Swaps in a minibinder against a Pseudomonas syringae antitoxin domain

A phenylalanine closes the chain of the target, an antitoxin Xre/MbcA/ParS toxin-binding domain-containing protein from the Pseudomonas syringae group. Its ring belongs to a site built from loops and helices, with aromatic and basic side chains close together. All structures and all shifts in binding described here are computed predictions, and none has been checked by experiment.

Target sequence: MFTDARRENTYVAYKARLRTYLHIAPDASGQDIRKLIDSGFPVSTAKSFCDAVKLSPADRDQIIPVETLTAGLELGKPLTPHQSDRLYRFAHITAMAESIFGSDEKAMQWLSKPKKRFSGKSPLSMLTTTEGASQVEGMLIQLAEGFAF

Starting binder, 94 residues: SKKKRRLKRIAREEFEKARKEVEEKDLDEEEEEDEKENMKRDFRREYEEVLEDDDDDDDDDSDDDLYDMYEEILEELEDAFDVLVAEVKRARQQ

The two are predicted to dock like this:
């Protein structure tokens, strides 16, 4: 939902971030992404994502419990579809915020800060549900399109 | 409510003024922060005028409800300003 050259650059940045975090091709369709989720991302991909964005232990645990992460790394098992969906949700929202704010630090600060719109919850804490993630996505789109109420 | 709709309209107007400054001028980081604080200060002043306006005194919104909306909008103005600055800087670098 971006306009002209400003939106084009933001979208390109978003796709590059998503490729970096989840190895999703920039031209992947929604159906392609669903197939990746159903197949399960590698546990190492989840670990690399959490490390790259420096998620707190509490936020990482929302994607995958540490015991499951450790066991999965040792055994080489992929994430479950449920865990993969959660990983995708976090990576998608993080990549959006990073591309829109143009700064990894500003994006993470925004994602971590309690918001009155979310009744005192941070955008990161909203991502534990699909509905919460949709609300965060909507706010990011509103910010990217200018101040719209 | 009349006061809530007025506050939203004022917020849009204040953001548009700030947007023009950022888009029309090549501000450095200190000037950007000054413009953000100016926008927030101007919005607060307008909010205070909305609170004092007797013409809307039959509005059923409490002052606490209006204050909550004011604070929510203020946070969102600040976030929108940061995004605006990032977009402008990115466009100038391209």
């Amino acid at each position: 939902m971006f306009t002209d050259a400003r939106r084009e650059n933001t979208y390109v940045a978003y796709k590059a971030r998503l490729r970096t975090y989840l190895h999703i091709a920039p031209d992947a369709s929604g159906q392609d992404i669903r197939k990746l989720i159903d197949s399960g991302f590698p546990v190492s991909t989840a670990k690399s994502f959490c490390d790259a964005v420096k998620l707190s232990p509490a936020d990482r645990d929302q994607i995958i419990p540490v015991e499951t992460l450790t066991a999965g790394l040792e055994l080489g098992k992929p994430l479950t579809p449920h865990q993969s969906d959660r990983l995708y949700r976090f990576a998608h929202i993080t990549a959006m915020a990073e591309s829109i704010f143009g700064s990894d630090e500003k994006a993470m600060q925004w994602l971590s800060k309690p918001k009155k719109r979310f009744s005192g919850k941070s955008p990161l804490s909203m991502l534990t549900t699909t509905e919460g993630a949709s609300q965060v996505e909507g706010m990011l789109i509103q910010l990217a399109e200018g101040f719209a109420f | 409510s009349k006061k809530k709709r007025r506050l939203k309209r004022i917020a849009r107007e204040e953001f548009e003024k700030a947007r023009k400054e950022v888009e029309e001028k090549d501000l450095d980081e200190e000037e950007e922060e000054d413009e953000k604080e100016n926008m927030k200060r101007d919005f607060r002043r307008e909010y205070e005028e909305v609170l004092e306006d007797d013409d809307d005194d039959d509005d059923d919104d409490s002052d606490d409800d209006l204050y909550d909306m004011y604070e929510e909008i203020l946070e969102e103005l600040e976030d929108a300003f940061d995004v605006l600055v990032a977009e402008v800087k990115r466009a100038r670098q391209q």

In the starting model, helices 1 and 3 of the binder meet the target's tail, which ends in Phe149, and helix 3 runs on across the rest of the site. Every swap is in the binder, and each mutant is built on and compared with the current lead, initially the starting design.

Mutant 1. With p.Arg12Met, the design is level with the current lead by the score. Arg12, in helix 1, hydrogen bonds to the backbone of target Phe149, whereas methionine makes a nonpolar contact with that residue. Binder Ala11 also reaches Phe149, while binder Glu76 loses it. The tail seems to accept either kind of contact, and the swap is not kept.

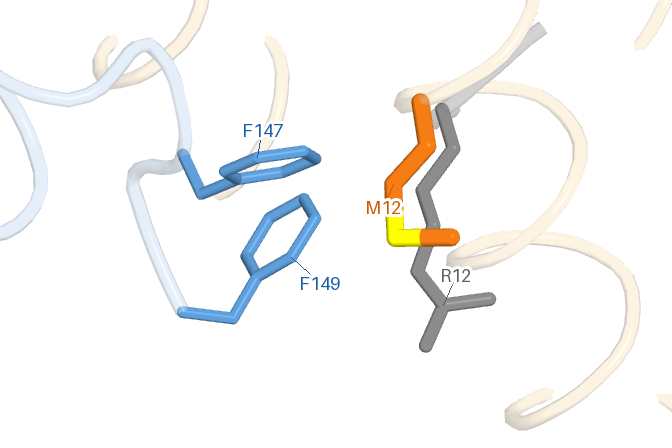
The p.Arg12Met swap beside target Phe147 and Phe149, with the old side chain gray, the new one orange and target residues blue. These views use one predicted model apiece and draw its polar contacts as dashes; a bond that most other predictions lack is treated as absent in the text.

Mutant 2. The pair p.Glu71Gln/p.Val83Trp, both in helix 3, scores about the same as the current lead. Gln71 still touches target Lys116 but cannot keep the salt bridge. Val83 sits against target Ile100, Phe101 and Leu143, while the much larger tryptophan holds only Leu143 of these and extends to Gly146. Binder Ala11, Phe15 and Leu77 pick up target Phe149. The two effects could be small or could cancel, and neither swap is retained.

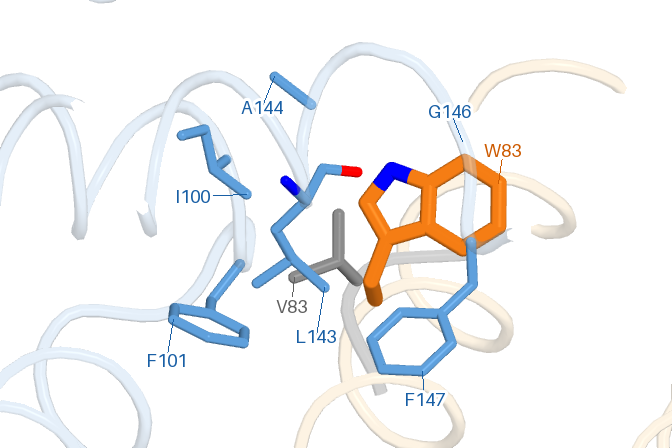
The p.Val83Trp swap among target Ile100, Phe101, Leu143 and Gly146.

Mutant 3. The p.Asp79Ile mutant is inferior by the score. From helix 3, Asp79 hydrogen bonds to target Trp110 and forms a salt bridge with Lys115, besides resting against Trp110 and Leu143. Isoleucine keeps the nonpolar contacts and adds target Phe101, but can make neither polar bond. Binder Ala11 and Phe15 also let go of target Phe147. Extra hydrophobic contact apparently does not replace a carboxylate with two good partners, so Asp79 stays.

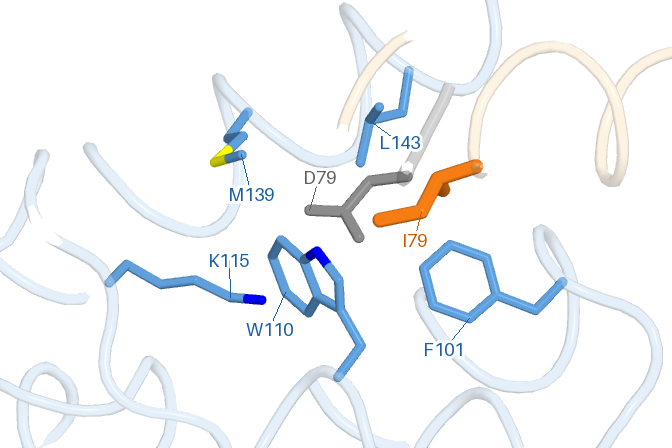
The p.Asp79Ile swap near target Phe101, Trp110, Lys115 and Leu143.

Mutant 4. By the score, p.Glu71Lys is superior and becomes the current lead. Glu71 forms a salt bridge with target Lys116, whereas Lys71 has no lasting contact with the target. Elsewhere, binder Glu72 gains target Phe149 and binder Asp82 gains target Lys106. These contacts do not clearly explain the result. Together with mutant 2, it suggests that this salt bridge is worth little, as is common for ion pairs exposed to water.

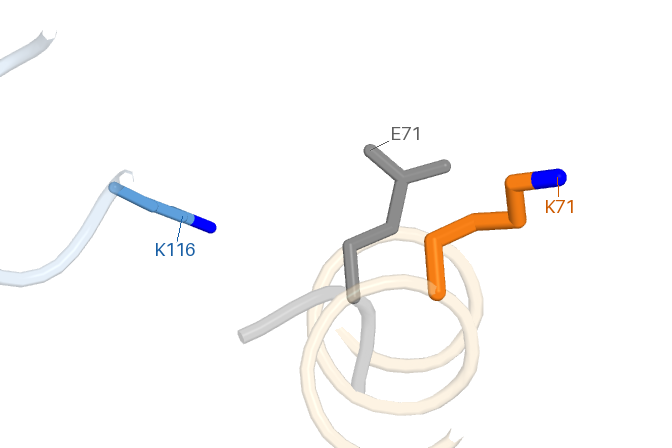
The p.Glu71Lys swap with target Lys116.

Mutant 5. Combining p.Glu76Asp/p.Arg90Gln in helix 3 leaves the score essentially unchanged. The shorter Asp76 preserves the salt bridge to target Arg117 and touches Phe147 instead of Phe149. Arg90 hydrogen bonds to target Thr10 and the Ser99 backbone, but glutamine only grazes that area. Binder Glu72 gains a salt bridge and a backbone hydrogen bond with target Arg117, which may offset the loss. The pair is set aside.

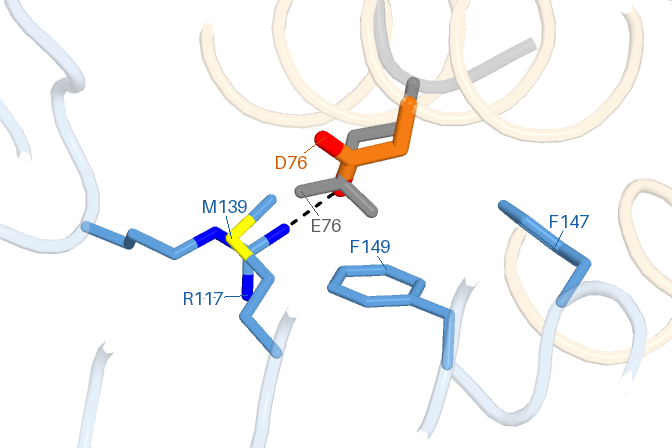
The p.Glu76Asp swap near target Arg117, Phe147 and Phe149.

Mutant 6. The score puts p.Phe15Tyr/p.Ile73Tyr on a par with the current lead. In helix 1, Phe15 lies against target Phe147, and tyrosine meets Gly146 and Phe149 instead. In helix 3, Tyr73 touches target Phe149 as isoleucine does. Binder Leu77 gains target Phe149, while binder Ala80 loses Phe147. The larger side chains seem to redistribute contact around the tail without improving it, and neither is kept.

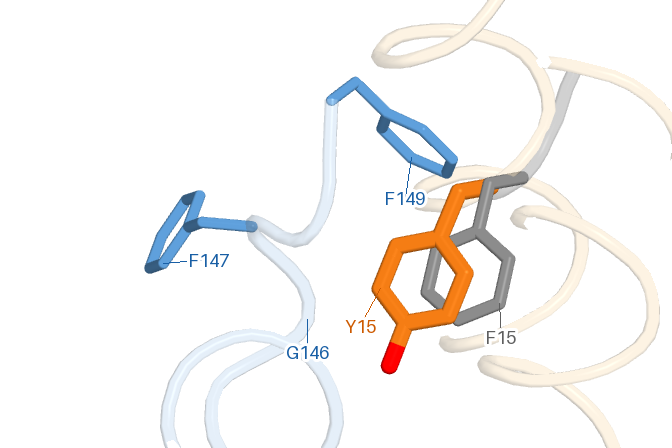
The p.Phe15Tyr swap beside target Gly146, Phe147 and Phe149.

Mutant 7. For p.Glu23Gln/p.Gln94Arg, the score shows no real difference. Glutamine removes the salt bridge between Glu23, in helix 1, and target Arg6. At the binder's last position, Gln94 only brushes target Asn9, and arginine finds no stable partner. Binder Arg19 also stops lying close to the like charge of target Arg6, a possible compensation. These contacts look peripheral, and the current lead stands.

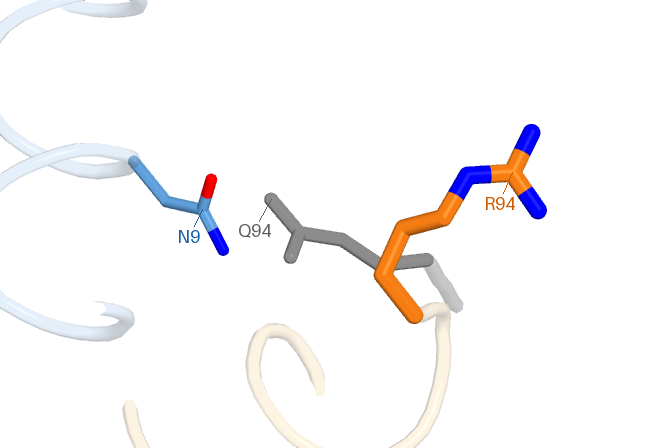
The p.Gln94Arg swap with target Asn9.

Mutant 8. The p.Phe15Tyr/p.Leu77Ala mutant ties with the current lead. This time Tyr15 stays on target Phe147. Ala77, in helix 3, still touches the same ring despite being much smaller than leucine, and binder Ile73 joins it there. Neighbouring side chains can probably share the job of covering Phe147. Neither swap goes forward.

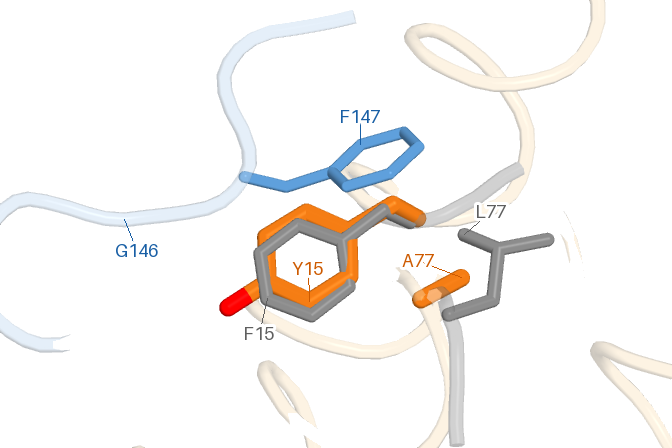
The p.Phe15Tyr/p.Leu77Ala swaps beside target Gly146 and Phe147.

Mutant 9. With p.Ala91Val, the score hardly moves. Ala91, near the end of helix 3, makes only glancing contact with target Asn9, and valine makes no persistent contact at all. Binder Glu87 gains a hydrogen bond to target Thr10. The added bulk appears to have nothing to fill, so alanine remains.

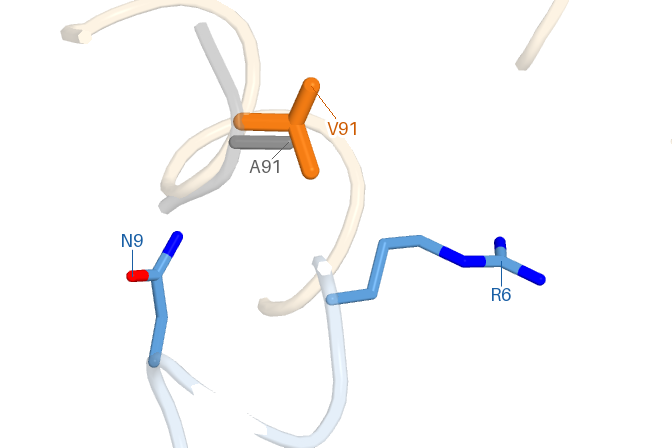
The p.Ala91Val swap with target Arg6 and Asn9.

Mutant 10. The p.Glu87Pro mutant is inferior to the current lead by the score. Glu87 rests against target Arg6, whereas proline just skims Phe101 and Gly102. The binder shifts on the target, losing the contact of its Glu72 with Phe149 and the salt bridge from its Glu23 to Arg6. Proline lacks the amide hydrogen that a helix needs, so distortion of helix 3 is a likely cause. The swap is dropped.

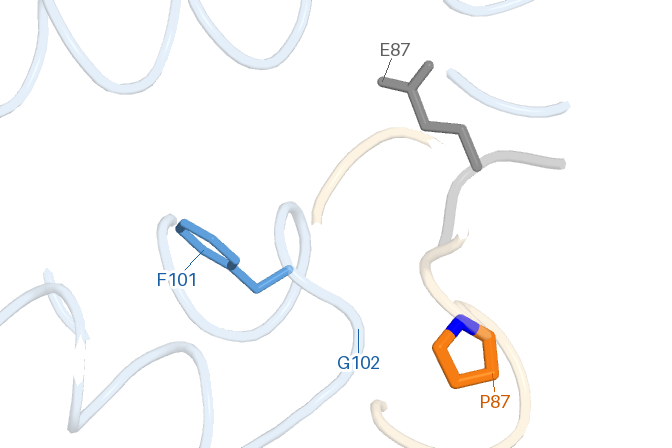
The p.Glu87Pro swap near target Phe101 and Gly102, with the old binder laid onto the new pose.

Mutant 11. By the score, p.Val83Glu is far inferior. Valine nestles among target Ile100, Phe101 and Leu143, but with glutamate the model finds no reliable placement for the binder, so no new contacts can be described. Burying a carboxylate in this hydrophobic patch would strip it of water without supplying a countercharge, which plausibly accounts for the large drop. Val83 stays.

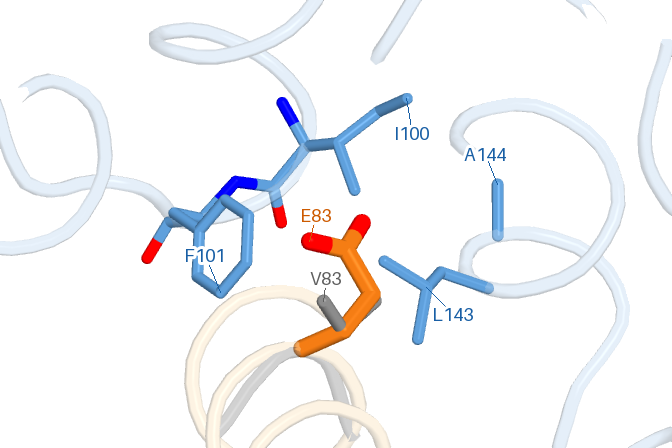
The p.Val83Glu swap by target Ile100, Phe101, Leu143 and Ala144, with the mutant laid onto the earlier design's pose.

Mutant 12. On its own, p.Glu76Asp is comparable to the current lead. As in mutant 5, aspartate keeps the salt bridge with target Arg117 and trades Phe149 for Phe147, so either acid seems to serve. Since mutant 5 differs only by p.Arg90Gln, the hydrogen bonds of binder Arg90 also look dispensable in that background. Glu76 is retained.

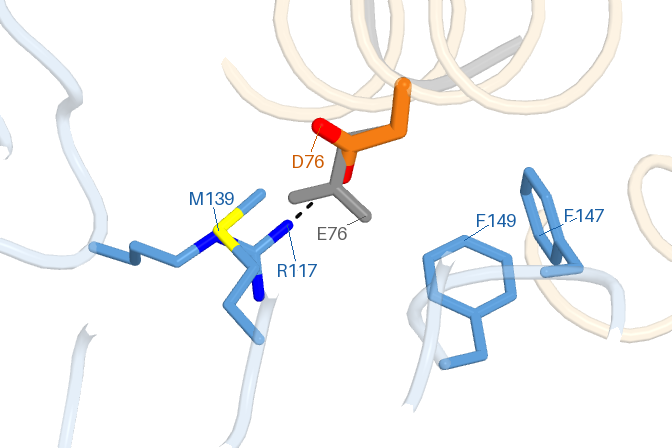
The p.Glu76Asp swap among target Arg117, Met139, Phe147 and Phe149.

Mutant 13. The p.Glu87Asp mutant is neither superior nor inferior by the score. Aspartate touches target Arg6 just as glutamate does. Binder Arg90 gains a hydrogen bond to the backbone of target Ile100, while binder Glu23 loses its salt bridge to target Arg6. Tolerance of a shorter side chain fits the idea that proline's trouble lies in the backbone. The swap is not kept.

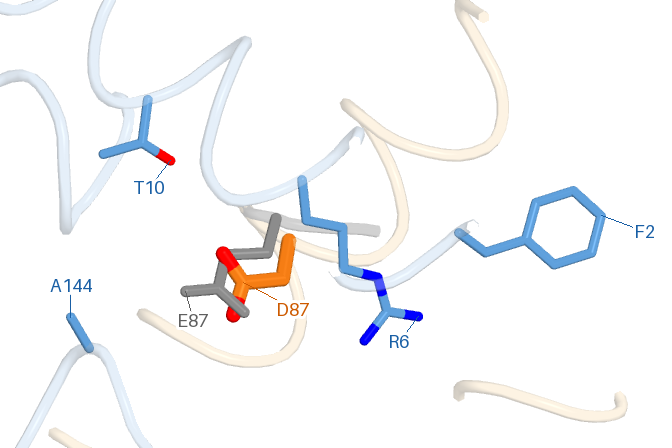
The p.Glu87Asp swap near target Phe2, Arg6, Thr10 and Ala144.

Mutant 14. With p.Val83Tyr, the design is inferior by the score. Tyrosine keeps valine's contacts with target Ile100 and Leu143, gives up Phe101, and reaches Ala144, hydrogen bonding to its backbone. Binder Arg12 loses target Phe147. Size or the loss of Phe101 alone is a doubtful explanation, because tryptophan shares both and is tolerated, albeit alongside another swap. The ring's shape or its polar hydroxyl may suit the patch poorly, and valine remains.

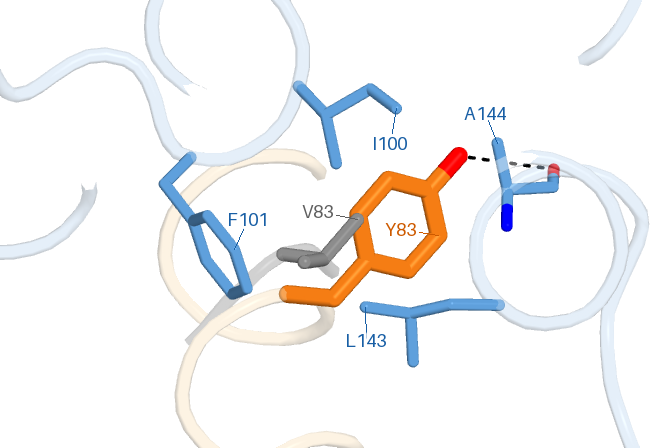
The p.Val83Tyr swap among target Ile100, Phe101, Leu143 and Ala144.

Mutant 15. The score for p.Met69Ser roughly matches that of the current lead. Met69, in helix 3, has no consistent target contact, and serine only grazes target Lys116. Binder Glu72 and Ile73 both lose target Phe149, which suggests that individual contacts with this terminal ring can be spared. The swap is set aside.

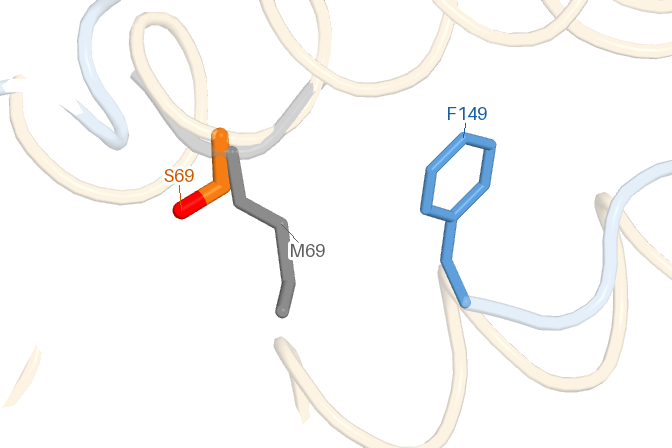
The p.Met69Ser swap with target Phe149.

Mutant 16. The charge reversal p.Glu72Lys, in helix 3, makes no appreciable difference to the score. Lysine touches target Lys116 and Phe149 as glutamate does, so the hydrocarbon stem may matter more than the charged tip. Binder Glu75 exchanges its salt bridge with target Lys113 for a hydrogen bond to the Lys116 backbone. The current lead is unchanged.

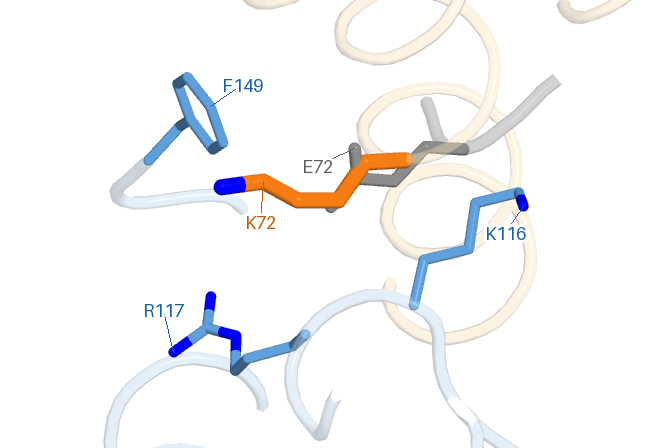
The p.Glu72Lys swap near target Lys116, Arg117 and Phe149.

Mutant 17. The pair p.Arg12His/p.Glu87Gln is superior by the score and takes over as the current lead. His12 keeps arginine's contact with target Phe147 and its hydrogen bond to the Phe149 backbone, and adds Ala148. Gln87 leaves target Arg6 and hydrogen bonds to the backbone of Ala144, using an amide donor that glutamate lacks. Binder Met69 now reaches target Phe149. Either swap could help secure the target's C-terminal stretch, but neither is tested alone, so the credit cannot be divided.

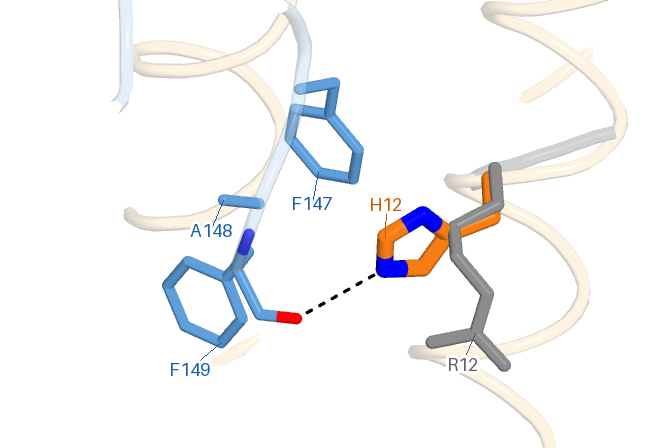
The p.Arg12His swap beside target Phe147, Ala148 and Phe149.

Mutant 18. Adding p.Glu72Met/p.Ala86His, both in helix 3, gives about the same score as the current lead. Met72 keeps target Lys116 and trades Phe149 for Arg117. His86 retains alanine's contact with target Phe101 and extends to Gly102. Binder Met69 loses target Phe149, and binder Glu75 loses its salt bridge to target Lys113. Gains and losses may balance, and neither swap is kept.

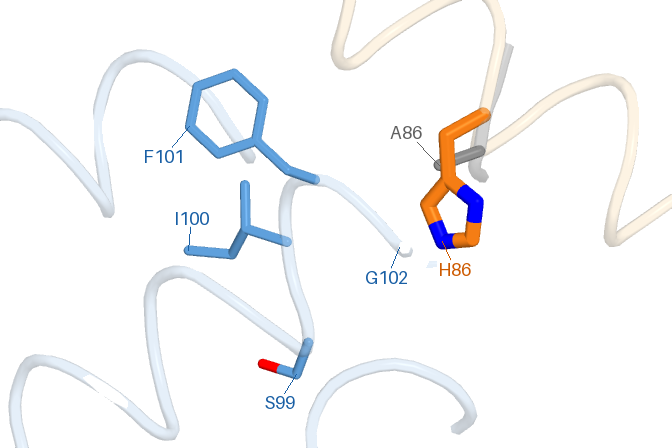
The p.Ala86His swap near target Ser99, Ile100, Phe101 and Gly102.

The best design overall is mutant 17, which carries p.Arg12His/p.Glu71Lys/p.Glu87Gln. It is far superior to the starting design by the score, and its interface is predicted with confidence.

Final binder: SKKKRRLKRIAHEEFEKARKEVEEKDLDEEEEEDEKENMKRDFRREYEEVLEDDDDDDDDDSDDDLYDMYKEILEELEDAFDVLVAQVKRARQQ

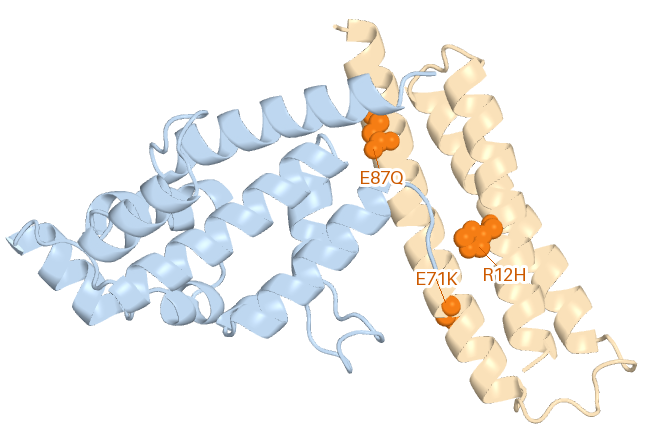
The whole final complex, with the target pale blue, the binder pale orange and the side chains that differ from the start shown as orange spheres.

For this target, the predictions favor a helix that matches nonpolar and charged patches in turn. The clearest preferences are a compact hydrophobic side chain at binder position 83, against target Ile100, Phe101 and Leu143, and aspartate at 79, bonded to target Trp110 and Lys115. Either acid at binder position 76 pairs with target Arg117. Binder positions 11, 15, 73, 77 and 80 provide mostly nonpolar cover for target Phe147 and Phe149, with some latitude in size where tested. Histidine at 12 and glutamine at 87, hydrogen bonding to the target backbone, are favored as a pair, and lysine is preferred to glutamate at 71.

The predictions argue against glutamate or tyrosine at binder position 83, a hydrophobic replacement such as isoleucine at 79, and proline at 87 within helix 3. They also suggest that a salt bridge at the edge of the interface need not be preserved for its own sake.